# Changing a two-helix minibinder against RuvC

The surface in question lay in the C-terminal part of RuvC, the bacterial crossover junction endodeoxyribonuclease. It took in a loop bearing a tyrosine, a neighboring helix that mixes arginines with hydrophobic side chains, and the end of the chain. A 68-residue minibinder with two helices covered it.

Target sequence: MFVLGIDPGLTTTGYAVVTAQEVAAIGVIRTQVGLPIPERLLEIYRDVTALIREHAPSVMAIERVFVNRNLQTAMSVVRASGTAMLAAAAAGIPVLEYTPSKVKAAVAGYGNATKGQVQRMVALRMGLAEVPSPPDAADALAVALCHLQEDGLRRRLP

Starting binder: NVMKTIKEILEILAQKEKTKNKIHAADSMHHKTGEKKYYKLFIKFMKQMIKLMKKLDDKIAELIDELQ

Predicted complex (target, then binder):
């Protein structure tokens, strides 16, 4: 059963397709900066749809958008996130959102881990020689791993 | 029994907190000094955290089973 992890972003969206034992795909979707925003979102939609067709994941795990100090950046991320979720819905697969602190706690063991600590822990837990590059790909892998850990615990609930 | 399992979970949580502090300390010293010994400690403590996380998951599973 494959999990599709998504780290959304308008310019760069990270993705990872994983089981507990293997990373089947990992990388980024880069949109063409010169295009209008709707056409850039269409690029994300098409690429996520293609990933779903190729790998047949059973679920999408996506990091929940957190509004901080930069509203324009947050809006771009929300647009990309919604587009990725739409592709999952159109393909009939469920979407589970995870907060940044939940991802950190699940991957690194504590919720205030730095991004670098999370990325290193992802590599260690998946048996990778190096932290995946670019960082957005490593972040998507972390989201997928968070889901795998949470799903294992949920199956033990009555 | 449930109380024994809860006590073991609390002990694991205490060890995770200590290990987190060691990770932060080793990471900080590696950043400040660039010395390989602190990077090796950082990796060692992260591996220890992974073991504690698995141990915690196993104990939580035991608790869930005991509550059924």
């Amino acid at each position: 059963m494959f999990v599709l992890g998504i780290d959304p972003g308008l310019t760069t969206t990270g993705y990872a397709v994983v089981t507990a034992q293997e990373v089947a795909a990992i990388g980024v979707i880069r949109t063409q900066v010169g295009l209008p925003i709707p056409e850039r979102l269409l690029e994300i939609y098409r690429d996520v749809t293609a990933l779903i067709r190729e790998h047949a994941p059973s679920v999408m795990a996506i990091e929940r958008v957190f509004v901080n100090r930069n509203l324009q950046t947050a809006m771009s991320v929300v647009r990309a996130s919604g587009t990725a979720m739409l592709a999952a819905a159109a393909a009939g697969i469920p979407v589970l959102e995870y907060t940044p602190s939940k991802v950190k706690a699940a991957v690194a063991g504590y919720g205030n881990a730095t991004k670098g600590q999370v990325q290193r822990m992802v590599a260690l837990r998946m048996g990778l020689a190096e932290v995946p590059s670019p960082p957005d790909a490593a972040d998507a892998l972390a989201v997928a791993l968070c889901h795998l850990q949470e799903d294992g615990l949920r199956r033990r609930l009555p | 029994n449930v109380m024994k399992t809860i006590k073991e979970i609390l002990e694991i949580l205490a060890q995770k907190e200590k290990t987190k502090n060691k990770i932060h300390a080793a990471d900080s010293m590696h950043h400040k000094t660039g010395e390989k010994k602190y990077y090796k400690l950082f990796i060692k403590f992260m591996k220890q955290m992974i073991k504690l996380m698995k141990k915690l998951d196993d104990k939580i599973a035991e608790l869930i089973d005991e509550l059924q």

Nothing was measured in a lab: every structure and outcome here was a computed prediction.

Each variant made one change to the parent, the best design up to that point. Below, residues numbered above 100 belong to the target, and the rest to the binder.

## Q68N

The binder's last residue, Q68, only grazed target R156 and P158. The Q68N variant was predicted to bind about as well as its parent, which stayed in place. The shorter asparagine still brushed P158, and this loose end probably contributed little either way.

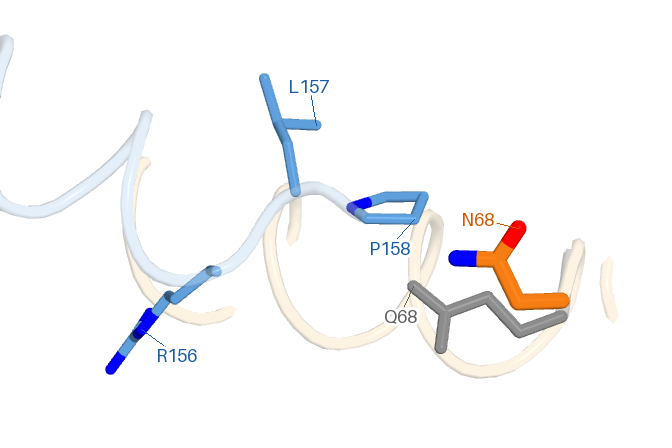
Q68N near target R156, L157 and P158, with the old side chain in gray, the new one in orange and target residues in blue. These views use one predicted model apiece and draw its polar contacts as dashes; the text goes by what most predictions agree on, which may be fewer bonds.

## K20A

K20, on the binder's first helix, rested against target Y110. With K20A applied, predicted binding improved, and this variant became the parent. Alanine kept the contact with Y110, while binder H24 gained a hydrogen bond and packing with target N112. Removing the long lysine may have let the helix settle more snugly against the loop.

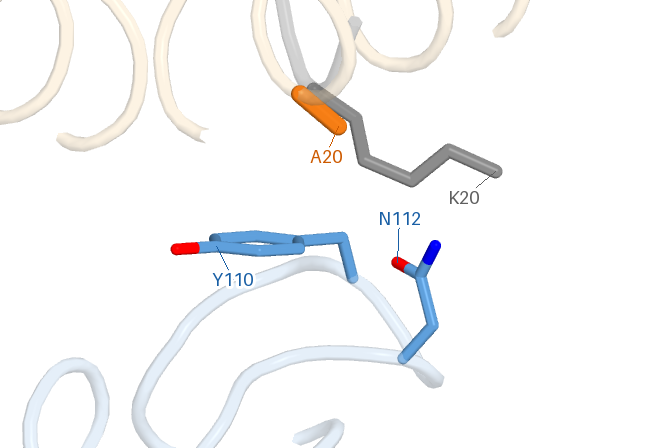
K20A with target Y110 and N112.

## K36E

K36, on the second helix, made no lasting contact with the target. K36E came out as a probable no-op for computed affinity and was not kept. Glutamate made no lasting contact either, which likely explains why reversing the charge mattered so little.

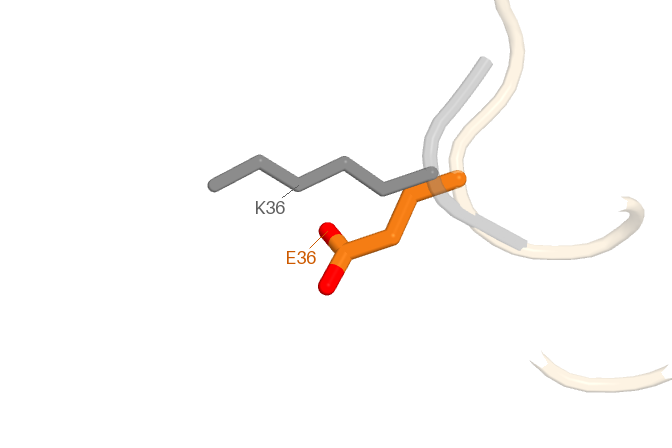
K36E, with no target residue close enough to be drawn.

## A61I

A61, far along the second helix, lay against target R156. A61I was predicted to favor complex formation, and it joined K20A in the parent. Isoleucine reached L153 as well as R156. Nearby, binder D57 gained a hydrogen bond to Q149 and packing against L153, and D58 formed a salt bridge with R156. The larger hydrophobic side chain seemed to fill space that alanine had left open, steadying this end of the helix.

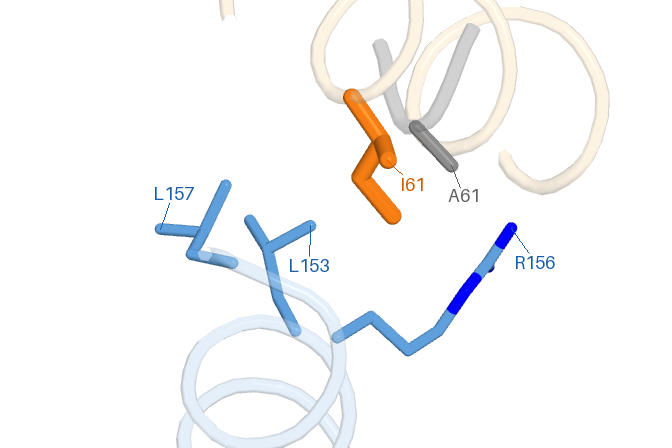
A61I with target L153, R156 and L157.

## H24F

H24, on the first helix, lay against target N112 and hydrogen-bonded to its backbone and side chain, as well as to Q117. The H24F variant was expected to bind about as well as the parent, so histidine stayed. Phenylalanine cannot make those bonds, but it packed against Y110, N112 and Q117. The broader nonpolar contact may have offset the loss.

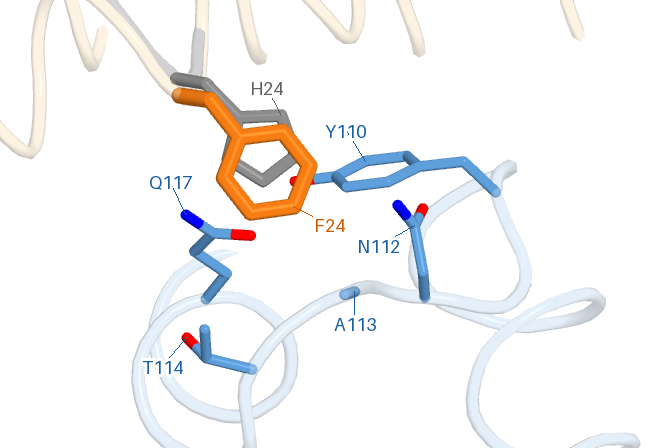
H24F with target Y110, N112, A113, T114 and Q117.

## I43Q

I43, on the second helix, leaned on target R120 and L124. With I43Q applied, modelled binding weakened, and the change was dropped. Glutamine lost R120 and only skimmed L124, although binder I50 picked up contact with that leucine. An arginine's stalk offers a nonpolar surface, and together with the leucine it probably suited isoleucine better than a polar amide.

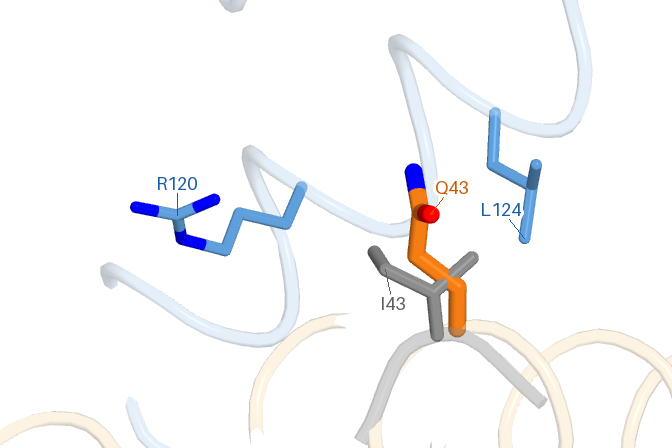
I43Q with target R120 and L124.

## K16E

K16, on the first helix, hydrogen-bonded to the backbone of target G109. K16E was flagged for a predicted loss of affinity and set aside. Glutamate made only faint contact with G109. Lysine can donate a hydrogen bond to a backbone carbonyl and a carboxylate cannot, which likely accounted for the decline.

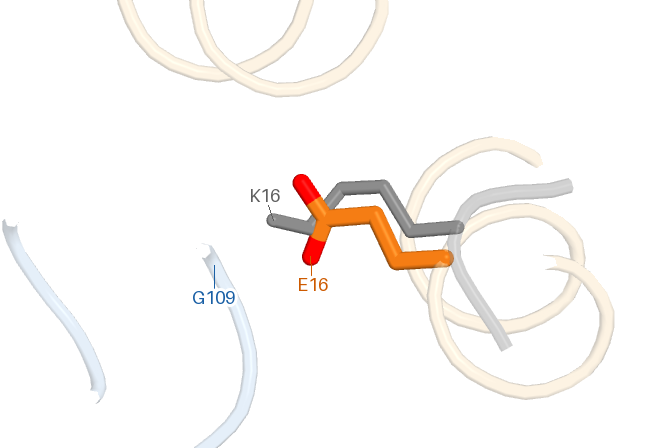
K16E with target G109.

## K16M

The same lysine, bonded to target G109 in the parent, was next replaced with methionine. K16M was predicted to disfavor complex formation, so lysine remained. Methionine packed against G109, and binder I61 gained contact with L157, but the hydrogen bond was gone. Since both a neutral and an acidic replacement fell short, the missing donor or positive charge was the likeliest common cause.

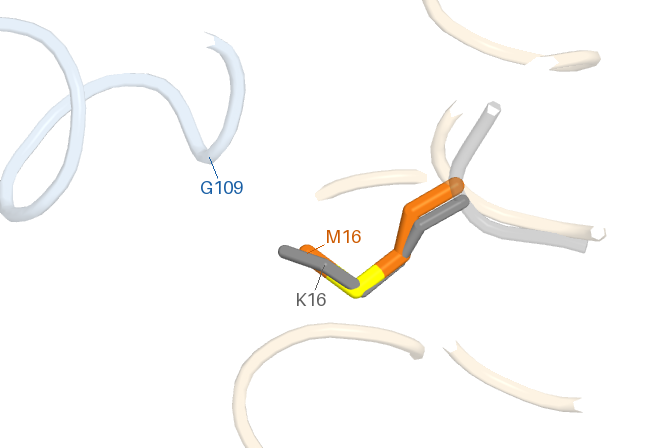
K16M with target G109.

## M49K

M49, in the middle of the second helix, nestled against target Y110 and M121. The M49K variant was predicted to bind far less avidly than the parent and was discarded. No reliable bound arrangement emerged, so its contacts could not be read. Placing a charge between an aromatic ring and a methionine would plausibly disrupt the hydrophobic center of the interface.

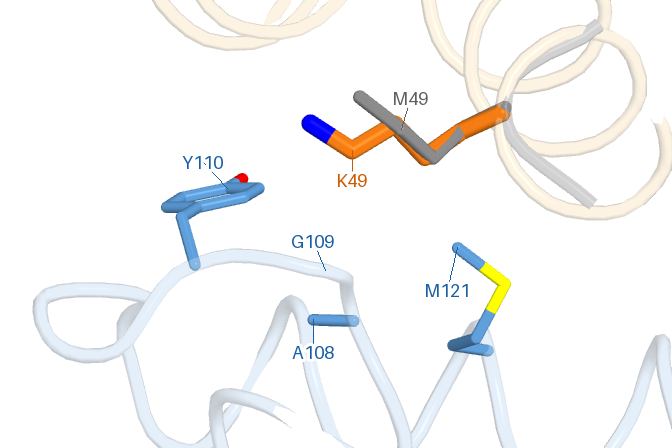
M49K with target A108, G109, Y110 and M121.

## I61F

The parent's I61 sat against target L153 and R156. With I61F applied, predicted binding was maintained, and isoleucine stayed. The ring kept those contacts and added L157, but binder D57 lost its hydrogen bond to Q149 and I64 lost contact with P158. This site apparently accepted either large hydrophobic residue, with the gains and losses of extra bulk roughly cancelling.

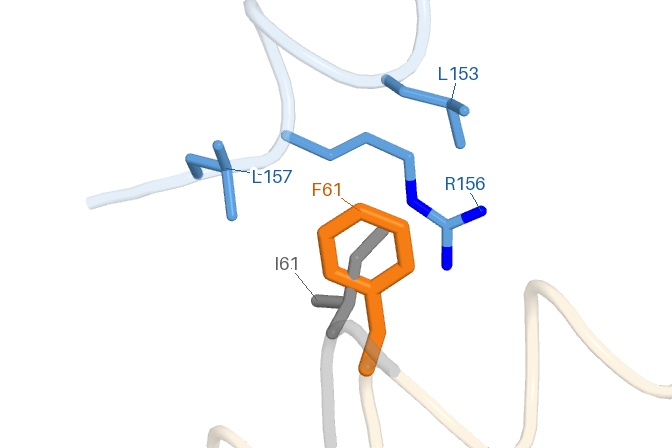
I61F with target L153, R156 and L157.

## M53E

M53, on the second helix, covered target A108 and G109. M53E registered as a likely loss of computed affinity and was not adopted. Glutamate still touched G109 and formed a salt bridge with R125, but it lost A108. Elsewhere, binder I61 gained L157 and D57 lost its bond to Q149. The salt bridge probably could not repay the cost of putting a carboxylate where methionine had covered a small nonpolar patch.

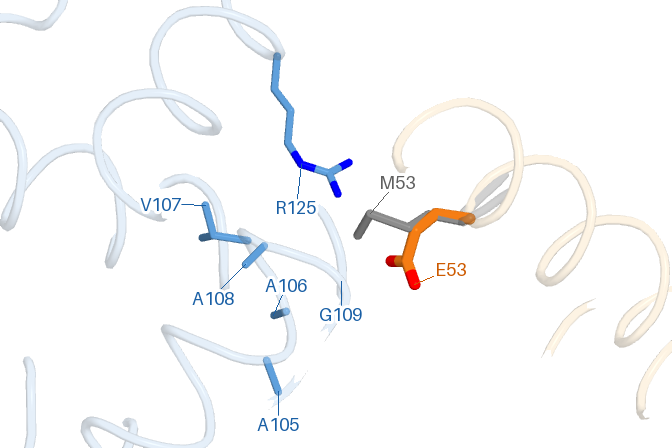
M53E with target A105, A106, V107, A108, G109 and R125.

## I23W

I23, on the first helix, pressed against target Y110. I23W was predicted to disfavor complex formation strongly, and the parent stood. Tryptophan touched A108, Y110, Q117 and M121, and binder I50 gained L124. However, H24 lost its packing with N112 and hydrogen bonds to N112 and Q117. Despite its wider reach, the bulky ring may have wedged the helix out of position.

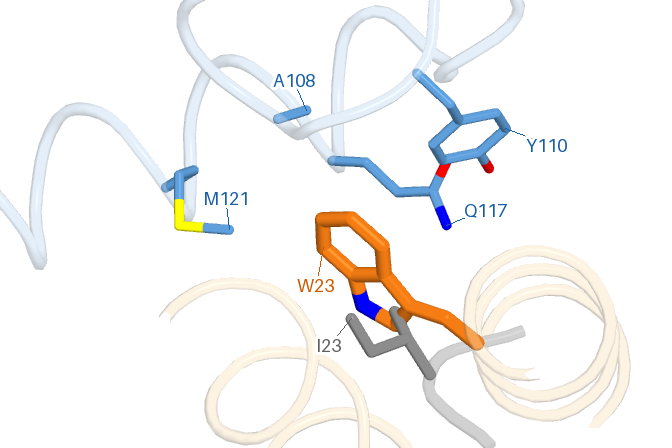
I23W with target A108, Y110, Q117 and M121.

## I50E

I50, on the second helix, lay across target M121 and R125. The I50E variant was expected to bind much less avidly than the parent and went no further. Glutamate packed against R125 without forming a salt bridge and lost M121, while binder Q68 gained contact with P158. Even beside an arginine, this position seemed to need a hydrophobic side chain to cover the methionine.

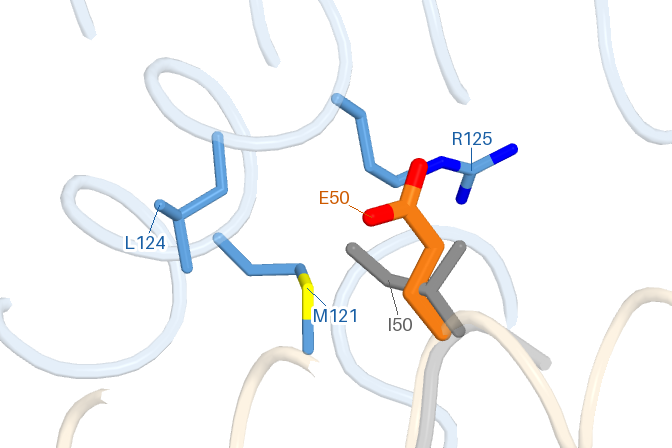
I50E with target M121, L124 and R125.

## M46L

M46, on the second helix, spanned target Q117, R120, M121 and L124. With M46L applied, modelled binding held steady, and methionine was retained. Leucine kept all of these but Q117, which binder I23 now touched instead. A hydrophobic residue of similar size apparently filled the site about as well.

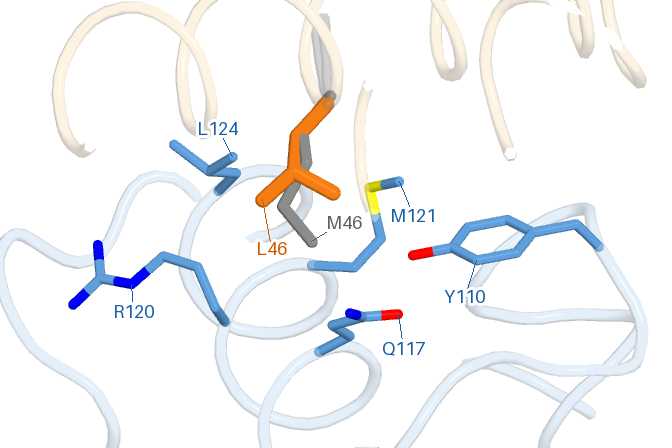
M46L with target Y110, Q117, R120, M121 and L124.

## A20W

The parent's A20 sat against target Y110. A20W was flagged for a large loss of predicted affinity, so alanine stayed. Tryptophan contacted Y110 and Q117, but binder H24 lost the hydrogen bond and packing with N112 that had appeared with K20A. Alanine's advantage over both lysine and tryptophan suggested that this position had little room to spare.

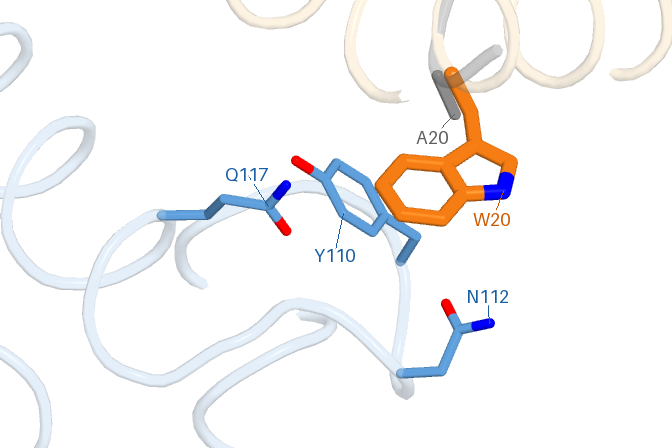
A20W with target Y110, N112 and Q117.

## K47L

K47, on the second helix, just brushed target L124. K47L was predicted to leave complex formation essentially unaffected and was not carried forward. Leucine found no stable contact with the target. The position probably lay too far toward the rim for added hydrophobicity to help.

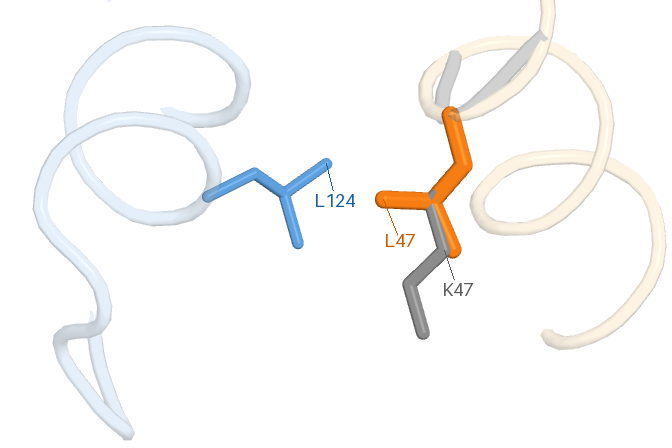
K47L with target L124.

## D65E

D65, near the end of the second helix, had only a glancing contact with target P158. The D65E variant was predicted to bind about as well as the parent, which was kept. Glutamate held no persistent contact, though binder Q68 now packed against P158. Such small shifts between the chain ends appeared to matter little.

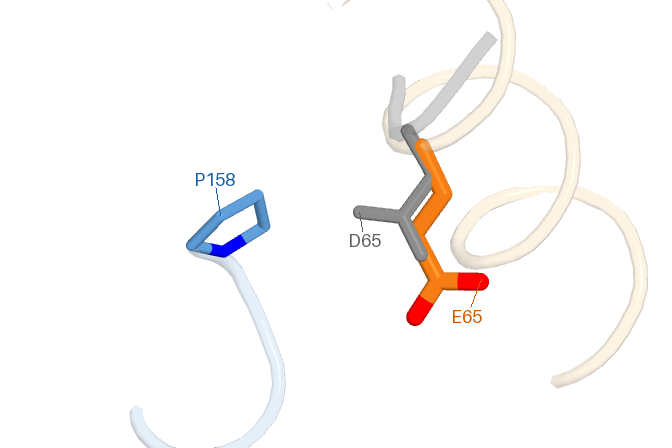
D65E with target P158.

## Q68V

In the parent, the terminal Q68 grazed target P158. With Q68V applied, expected binding stayed about level, and glutamine remained. Valine did not settle against the target at all. As with asparagine, the result suggested that this position carried little of the interface.

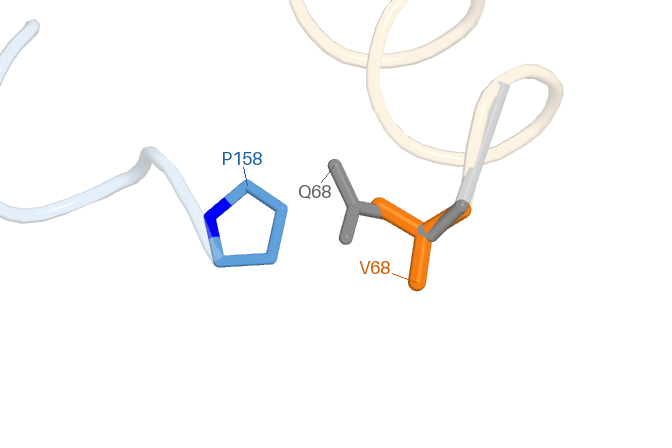
Q68V with target P158.

## M46A

The parent's M46 reached across target Q117, R120, M121 and L124. M46A pointed to a loss of predicted affinity and was dropped. Alanine touched only M121, and binder I43 lost R120 and L124. Binder D27 gained packing with Q117 and a salt bridge with R120, and K47 packed against L124, but these evidently did not compensate. Given that leucine was tolerated, the site probably needed hydrophobic bulk rather than methionine specifically.

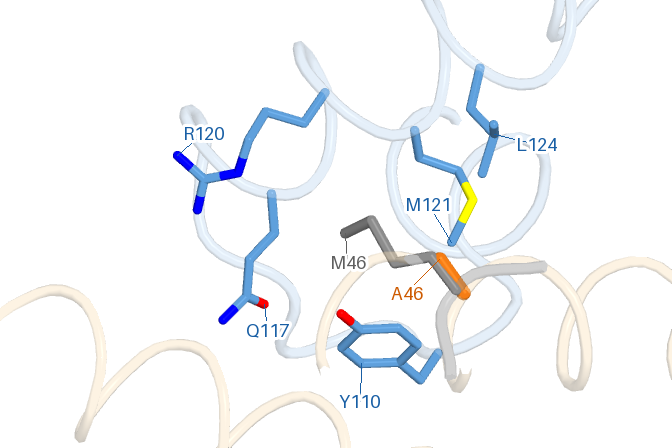
M46A with target Y110, Q117, R120, M121 and L124.

## K20A+A61I

The best design overall was K20A+A61I. It had a confidently modelled interface and was predicted to bind far better than the starting design.

Final binder: NVMKTIKEILEILAQKEKTANKIHAADSMHHKTGEKKYYKLFIKFMKQMIKLMKKLDDKIIELIDELQ

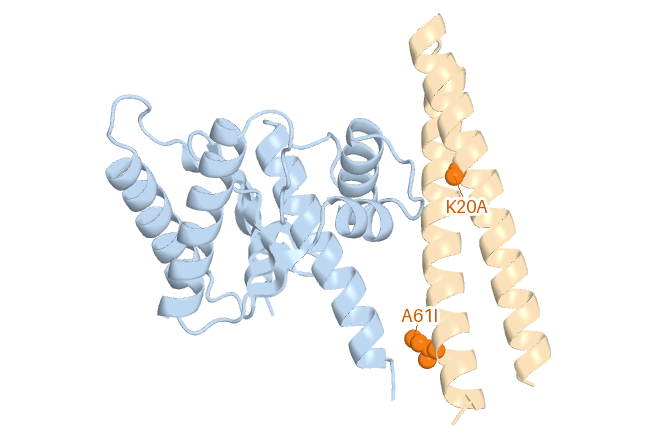
The final complex, with the target in pale blue, the binder in pale orange and the changed side chains, K20A and A61I, as orange spheres.

## What this target wants from a binder

The predictions favored a hydrophobic stripe along the binder's second helix, with I43, M46, M49, I50 and M53 covering target A108 to Y110, M121, L124 and the stalks of R120 and R125. Position 46 needed a side chain as substantial as methionine or leucine. Farther along, position 61 did best with isoleucine or phenylalanine against target L153 and R156.

On the first helix, they favored lysine at 16 to bond with the target's G109 backbone, a small residue at 20, and isoleucine over tryptophan at 23, beside Y110. Position 24 accepted either histidine's hydrogen bonds or phenylalanine's packing. The changes tried at 36, 47, 65 and 68 made little difference.

The predictions argued against tryptophan at 20 or 23, against removing the lysine at 16 or the bulk at 46, and against polar or charged residues in the hydrophobic stripe, especially at 49 and 50, even where a target arginine lay within reach.